# Designing a nanobody against programmed cell death protein 5

Target, programmed cell death protein 5: MADEELEALRRQRLAELQAKHGDPGDAAQQEAKHREAEMRNSILAQVLDQSARARLSNLALVKPEKTKAVENYLIQMARYGQLSEKVSEQGLIEILKKVSQQTEKTTTVKFNRRKVMDSDEDDDY

Starting nanobody: QVQLVESGGALVQPGGSLRLSCAASGFIVSYWEMRWYRQAPGKEREWVAGMRPDDDATSYEDSVKGRFTISRDDARNTVYLQMNSLKPEDTAVYYCNVKILRNYWGQGTQVTVSS

Co-folded model of the target and the binder:
């Protein structure tokens, strides 16, 4: 129900962006973004149950940046073997709380860290 | 569903080479960390090699480093283990592995290194 509308809106947004980019270099960049989106959706479909997928799709319309942060967190956990079962709607709610707290702290610390840490050292690991 | 099918195991002489294959279905190998394990008779299954998604960084257990190479063919959805300079201690059943919520294993392929 709401998932189909949210997915249609995402597709429409993507089509609008593609229409604005007619240059060959922009086409290669758009293809790379499209492949990344396919990868993300494939991974998320493997690790979220139906109710969690629905909730995340609804959130994407209202808070797209928070949704992307949660998706990144889930993808990282999934790809490195840190999930043992599909994430339920309740599990997603807990992750949303963690990501919101981390995003607020990271934004403040990241701003300060970028000015200081970029001048300090080579951090390989 | 998720399936892994290993093949390519054989009897070879010391110093020989083999290439193992792991045909995967039900998921895309480039999106997930793919691993090879082996189990020698009377021993526990041990990790041999891994390939991370995205950056394709590879890692190896110390005893096989420089001799074994993990690689991937995305068009065939297949992972390989190239084994060179084989030694008798490499004799084992070799398993392909992925963790997507739980661990998935193939049935294994027997590699025997013997004069």

The site spans the target's helical stretches Glu38 to Val47 and Ala78 to Tyr80, the loop from Gly81 to Lys86, and residues between Val116 and Asp124. Numbering is sequential along each chain, not by an antibody scheme. All structures and outcomes here are computed, and experiments might disagree.

Each trial alters the incumbent, the best design so far. Swaps are always in the nanobody, and the residues they contact are the target's.

## Trial 1

Tyr31 in CDR1 packs against Met39, Ser42 and Ile43, and its backbone hydrogen-bonds to Arg79. Leu101 in CDR3 rests on Val47 and Leu83 through Lys86. Would swapping tyrosine 31 to leucine and leucine 101 to glycine disrupt binding?

Yes, predicted binding is severely disrupted. No reliable pose emerges, perhaps because both swaps remove packing surface.

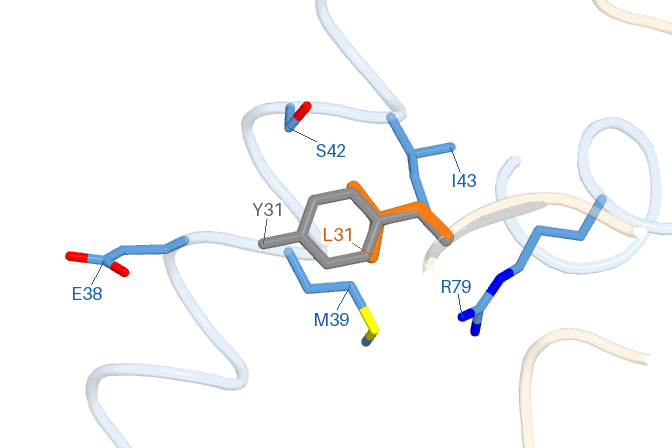
Tyrosine 31 to leucine, overlaid on the earlier pose near Met39, Ile43 and Arg79, with the old side chain gray, the new orange and target residues blue. Throughout, dashed lines are the polar contacts of just the one model drawn; a bond that most other predictions lack is treated as absent in the text.

## Trial 2

Tyr31 lies against the Met39 helix, and Ile100 touches Gln46. Swapping tyrosine 31 to leucine and isoleucine 100 to histidine would impair recognition. True?

True, predicted recognition is greatly impaired, and the pose is uncertain. Suspicion falls on the recurring Leu31, though it is not isolated.

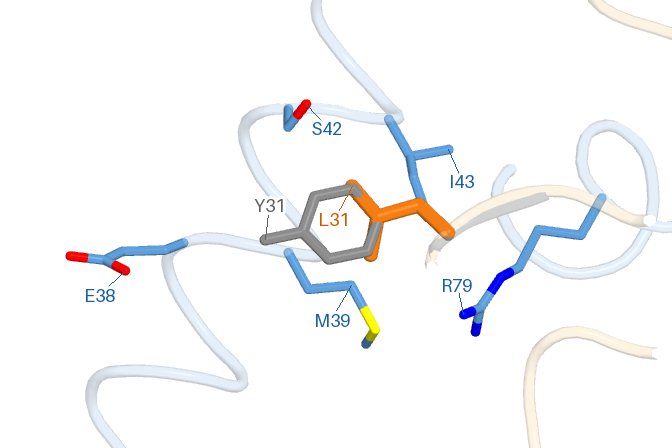
Tyrosine 31 to leucine, overlaid on the earlier pose beside Met39, Ser42 and Ile43.

## Trial 3

Pro53 in CDR2 contacts Arg79, while Leu101 meets Val47 and the target loop. How do proline 53 to isoleucine and leucine 101 to phenylalanine affect the bound state?

The modelled complex is destabilised, with no dependable pose. Both sites stay hydrophobic, so shape may matter more than greasiness.

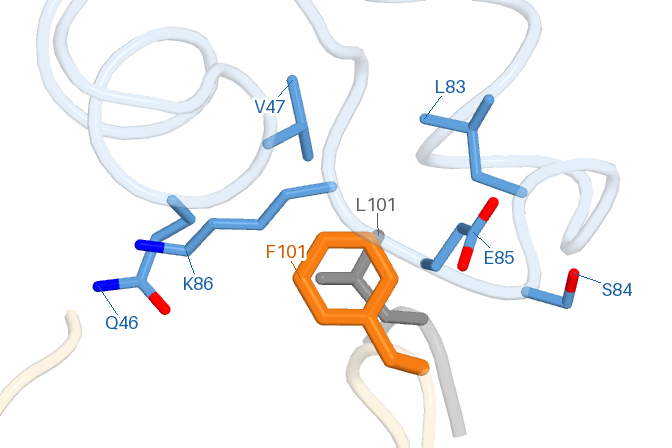
Leucine 101 to phenylalanine beside Val47, Leu83 and Lys86.

## Trial 4

Ser30 grazes Arg79, and Tyr31 covers Met39 and Ile43. Are serine 30 to arginine and tyrosine 31 to asparagine likely to strengthen binding?

No, they are predicted to weaken it greatly. The pose is unresolved, but Arg30 might repel Arg79, and small, polar asparagine seems a poor cover for hydrophobic residues.

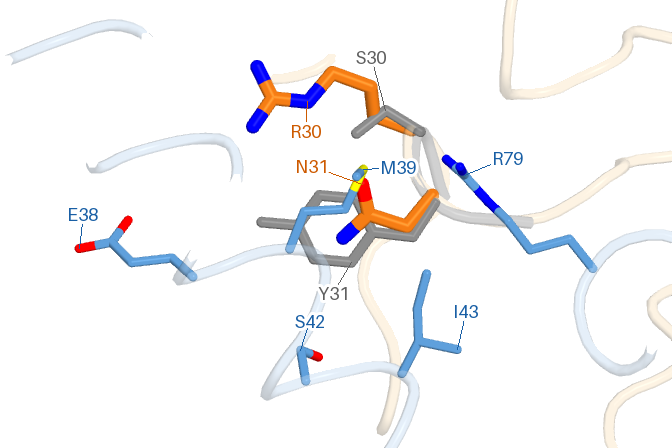
Serine 30 to arginine and tyrosine 31 to asparagine, overlaid on the earlier pose near Met39, Ile43 and Arg79.

## Trial 5

Phe27 brushes Gln46, and Pro53 leans on Arg79. Do phenylalanine 27 to tyrosine and proline 53 to asparagine strengthen or weaken the complex?

They weaken the predicted complex sharply, leaving no trustworthy pose. Losing proline may loosen CDR2, although Tyr27 could also contribute.

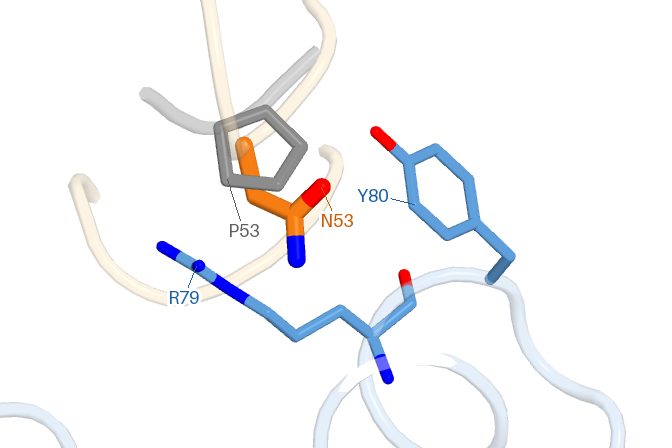
Proline 53 to asparagine, overlaid on the earlier pose beside Arg79 and Tyr80.

## Trial 6

Tyr31 packs around Ile43, and Leu101 around Val47 and Leu83. Would tyrosine 31 to phenylalanine and leucine 101 to tryptophan disrupt binding?

Yes, computed binding suffers heavily, and the nanobody cannot be placed with confidence. Tryptophan may be too bulky, but the pair hides each swap's share.

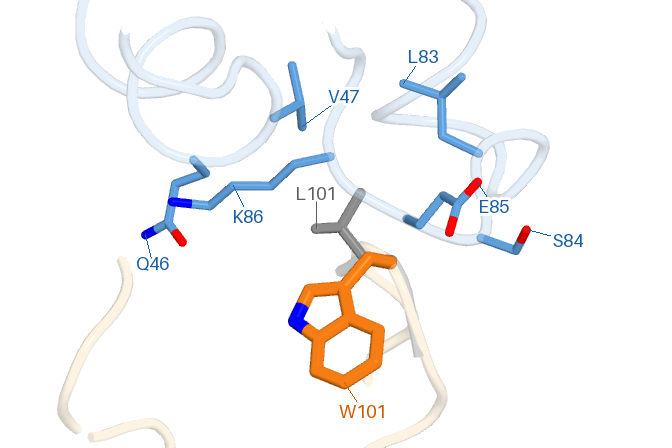
Leucine 101 to tryptophan, overlaid on the earlier pose beside Val47 and Leu83 through Lys86.

## Trial 7

Tyr31 contacts Met39, Ser42, Ile43 and Arg79. Swapping tyrosine 31 to phenylalanine alone would impair recognition. True?

True, the predicted loss is large, with no convincing pose. Only a hydroxyl is removed, and the hydrogen bond to Arg79 uses the backbone, so the contacts do not explain this. Still, this swap could account for trial 6 by itself.

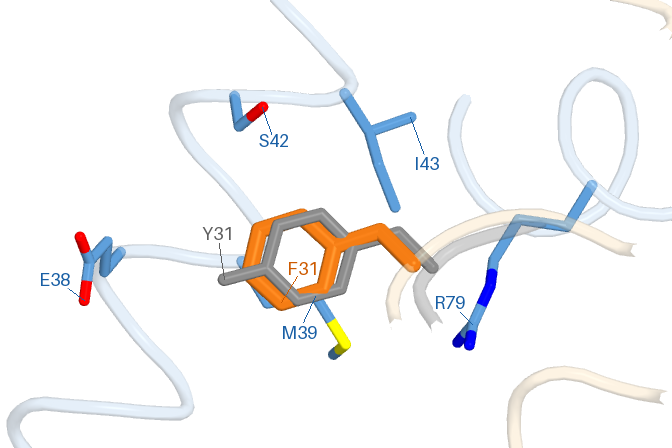
Tyrosine 31 to phenylalanine beside Glu38, Met39, Ser42 and Ile43.

## Trial 8

Pro53 sits against Arg79. What does proline 53 to isoleucine alone do to the bound state?

It destabilises the modelled complex, and the pose becomes doubtful. Proline's ring restricts the backbone and may hold CDR2 in shape, which would also fit the asparagine result. This swap could explain trial 3 without Phe101.

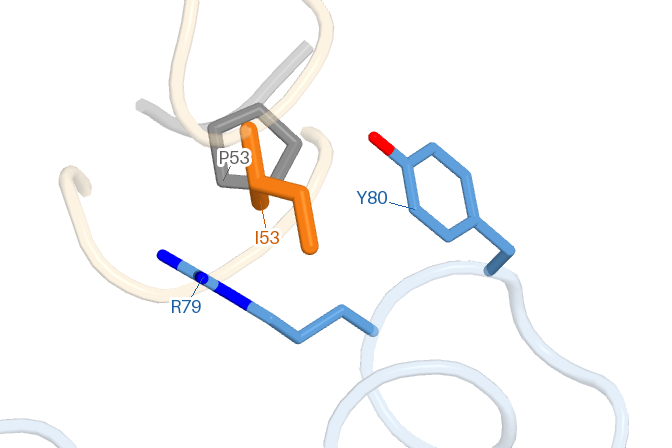
Proline 53 to isoleucine, overlaid on the earlier pose near Arg79 and Tyr80.

## Trial 9

Asp54 forms a salt bridge with Arg79. Lys99 packs on Gly81 and hydrogen-bonds to its backbone. Are aspartate 54 to glycine and lysine 99 to leucine likely to strengthen binding?

Yes, predicted binding improves, and this becomes the incumbent. The pose shifts: Gly54 has no lasting contact, Leu99 keeps only the packing on Gly81, and the nanobody's Trp32 leaves Arg79. These losses do not explain the gain, though glycine may let CDR2 settle differently.

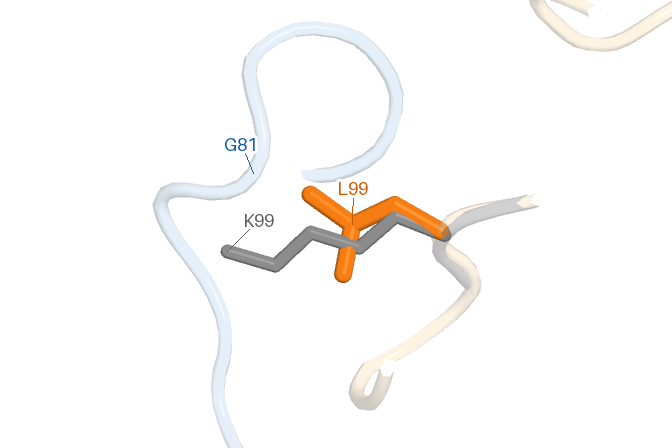
Lysine 99 to leucine beside Gly81, with the old binder overlaid on the new pose.

## Trial 10

Leu99 touches Gly81, while Leu101 contacts Val47, Leu83, Glu85 and Lys86. Do leucine 99 to lysine and leucine 101 to alanine strengthen or weaken the complex?

They weaken it greatly in the model. In a shifted pose, Lys99 regains its Gly81 hydrogen bond, while Ala101 touches only Glu85, adding a backbone-to-backbone hydrogen bond. Lost hydrophobic contact with Val47 and Leu83 probably outweighs these bonds.

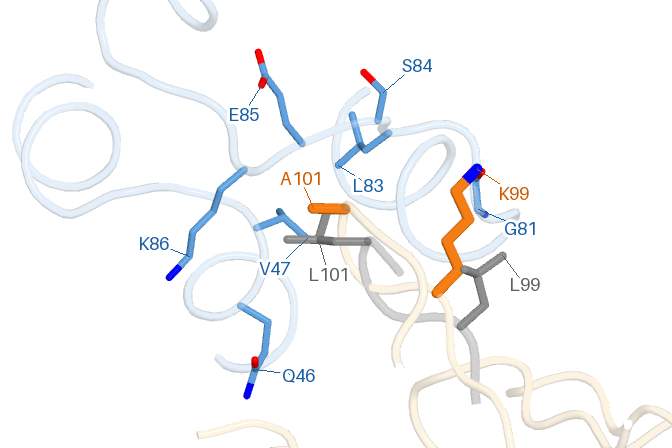
Leucine 99 to lysine and leucine 101 to alanine near Val47, Gly81, Leu83 and Glu85.

## Trial 11

The backbone of Gly26 hydrogen-bonds to Gln46, and Leu101 reaches Val47 and Leu83. Would glycine 26 to proline and leucine 101 to tyrosine disrupt binding?

Yes, a large drop is predicted. The pose moves, Pro26 merely skims Gln46, and Tyr101 retains only Glu85 and Lys86. As with alanine, losing Val47 and Leu83 is a plausible cause, though proline may also strain CDR1.

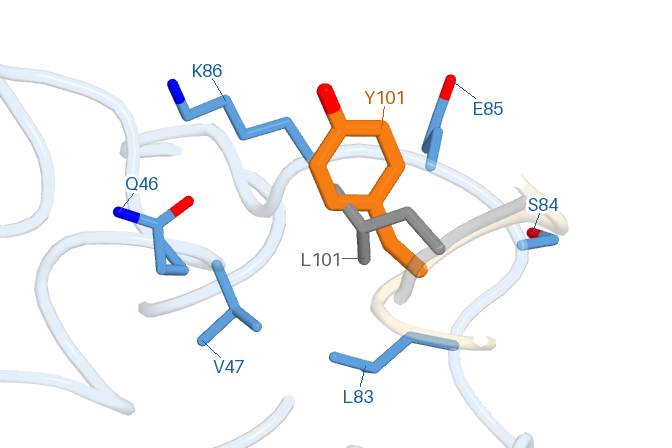
Leucine 101 to tyrosine near Val47, Leu83, Glu85 and Lys86.

## Trial 12

Glu33 has no stable target contact, and Leu99 rests on Gly81. Swapping glutamate 33 to leucine and leucine 99 to lysine would impair recognition. True?

Not true; predicted recognition improves, giving a new incumbent that keeps Gly54. In a shifted pose, Leu33 packs on Val116 and Met117 and forms a backbone-to-backbone hydrogen bond with Arg79. Lys99 hydrogen-bonds to Ser84 and the Gly81 backbone.

Elsewhere, the nanobody's Arg35 and Trp47 hydrogen-bond to the backbones of Val116 and Met117 respectively. Its Trp32 regains Arg79, while Gly26 loses its Gln46 bond. Replacing a charge with a hydrophobic side chain may let the Met117 segment dock, but the swaps share the credit.

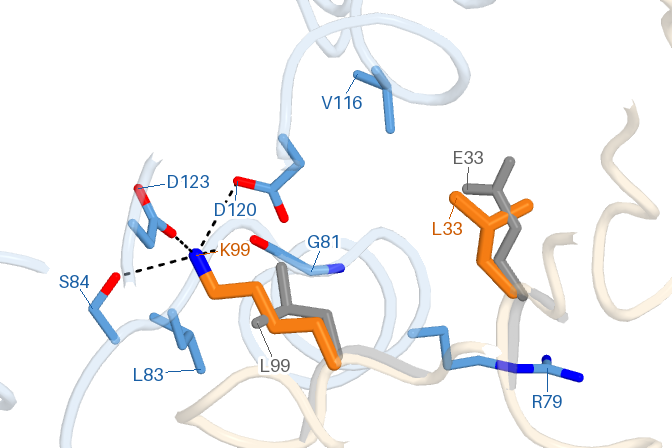
Glutamate 33 to leucine and leucine 99 to lysine near Arg79, Gly81, Ser84 and Val116, with the old binder overlaid on the new pose.

## Trial 13

Leu33 contacts Arg79, Val116 and Met117, while Arg102 grazes Asp124. How do leucine 33 to isoleucine and arginine 102 to isoleucine affect the bound state?

The predicted bound state is less stable. Ile33 packs on Tyr80 and Val116 but loses Met117 and the Arg79 bond, and Ile102 just brushes Ser84. The nanobody's Gly26 recovers its Gln46 bond, but Arg52 leaves Tyr80 and Lys99 loses its Ser84 bond. Isoleucine's branching near the backbone may fit poorly at 33, though losing Arg102's charge could matter too.

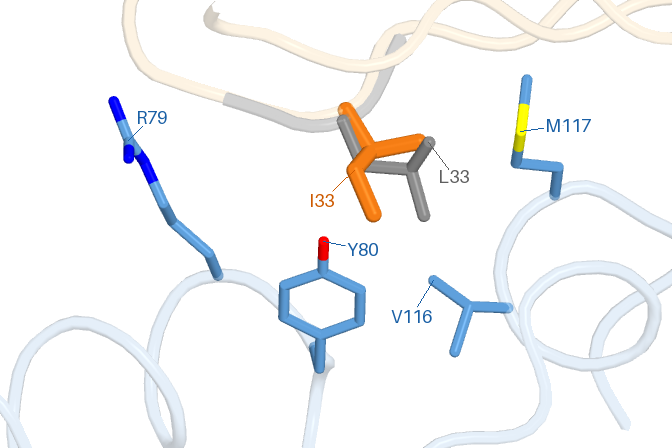
Leucine 33 to isoleucine among Arg79, Tyr80, Val116 and Met117.

## Trial 14

Trp32 in CDR1 packs against Ile43, Gln46, Ala78 and Arg79. Is tryptophan 32 to tyrosine likely to strengthen binding?

Yes, the model favors it, and Tyr32 joins the incumbent. It touches only Ala78 and Arg79. The nanobody's Leu101 also leaves Ser84, and Asn103 loses its backbone bond to Asp124. The smaller ring may ease crowding, but the contacts alone do not account for the gain.

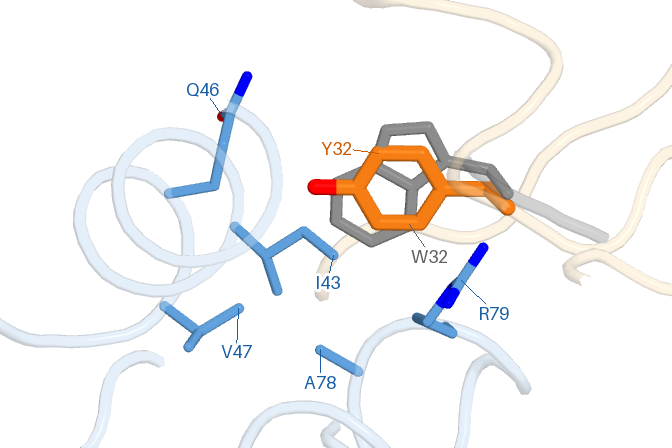
Tryptophan 32 to tyrosine near Ile43, Gln46, Ala78 and Arg79.

## Trial 15

Gly54 lightly touches Arg79, as Asn103 does Asp124. Do glycine 54 to aspartate and asparagine 103 to aspartate strengthen or weaken the complex?

Neither: predicted binding is about the same, and the incumbent stays. As the pose shifts, Asp54 packs on and hydrogen-bonds to Tyr80, and Asp103 has no persistent contact. The backbone of the nanobody's Pro53 gains a bond to Arg79, while Lys99 loses its bond to Ser84. Gains and losses may cancel.

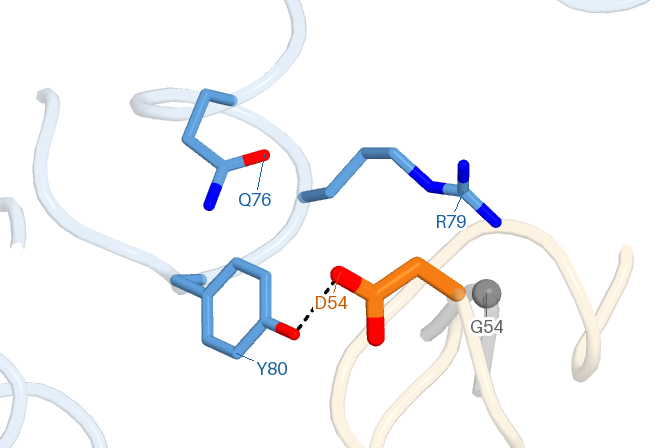
Glycine 54 to aspartate near Gln76, Arg79 and Tyr80.

## Trial 16

The backbone of Ser30 now hydrogen-bonds to Arg79, and Leu101 packs on Val47, Leu83, Glu85 and Lys86. Would serine 30 to glutamine and leucine 101 to aspartate disrupt binding?

Yes, predicted binding falls steeply, with no credible pose. A negative charge beside hydrophobic residues and Glu85 is the likelier cause, although Gln30 is not tested alone.

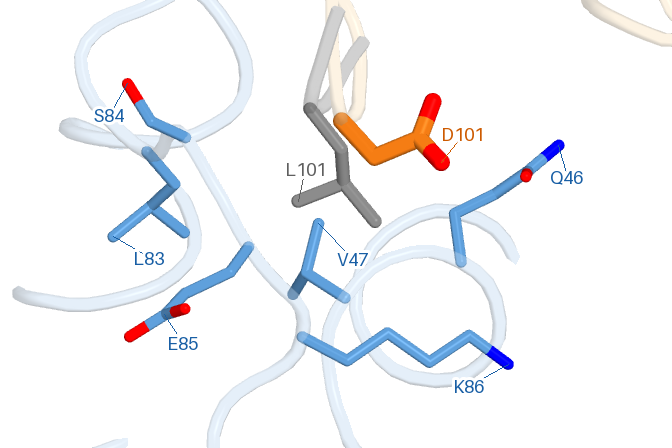
Leucine 101 to aspartate, overlaid on the earlier pose near Val47, Leu83 and Glu85.

## The best design

The design from trial 14 is best overall, with a confidently modelled interface and far better predicted binding than the start. It carries tryptophan 32 to tyrosine, glutamate 33 to leucine and aspartate 54 to glycine, with position 99 back at lysine.

Final nanobody: QVQLVESGGALVQPGGSLRLSCAASGFIVSYYLMRWYRQAPGKEREWVAGMRPGDDATSYEDSVKGRFTISRDDARNTVYLQMNSLKPEDTAVYYCNVKILRNYWGQGTQVTVSS

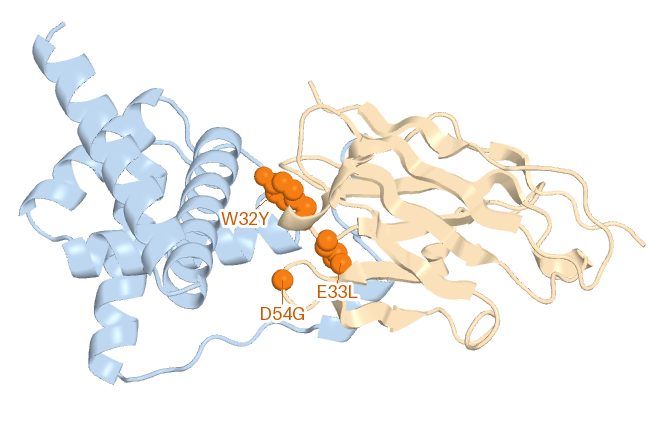
The final complex, with the target pale blue, the binder pale orange and side chains that differ from the start as orange spheres.

## What this target wants

The predictions favor a binder that surrounds the target's Arg79, with backbone hydrogen bonds from positions 30, 31 and 33 and packing from Tyr32 and Pro53. They favor tyrosine at 31 against Met39, Ser42 and Ile43, and tyrosine over tryptophan at 32.

The best model places hydrophobic Leu33 against the target's Tyr80 and Met117, with the binder's Arg35, Trp47, Arg52 and Ser59 also engaging the Val116 to Asp118 segment. In CDR3, Lys99 supplies hydrogen bonds to the target's Gly81 and Ser84, and Leu101 covers its Val47 and Leu83. Position 54 appears tolerant and needs no salt bridge.

The predictions argue against replacing the binder's Tyr31, even with phenylalanine, or its Pro53. Small, aromatic or charged residues at 101, and isoleucine at 33, also look unfavorable, though these appear only in paired swaps.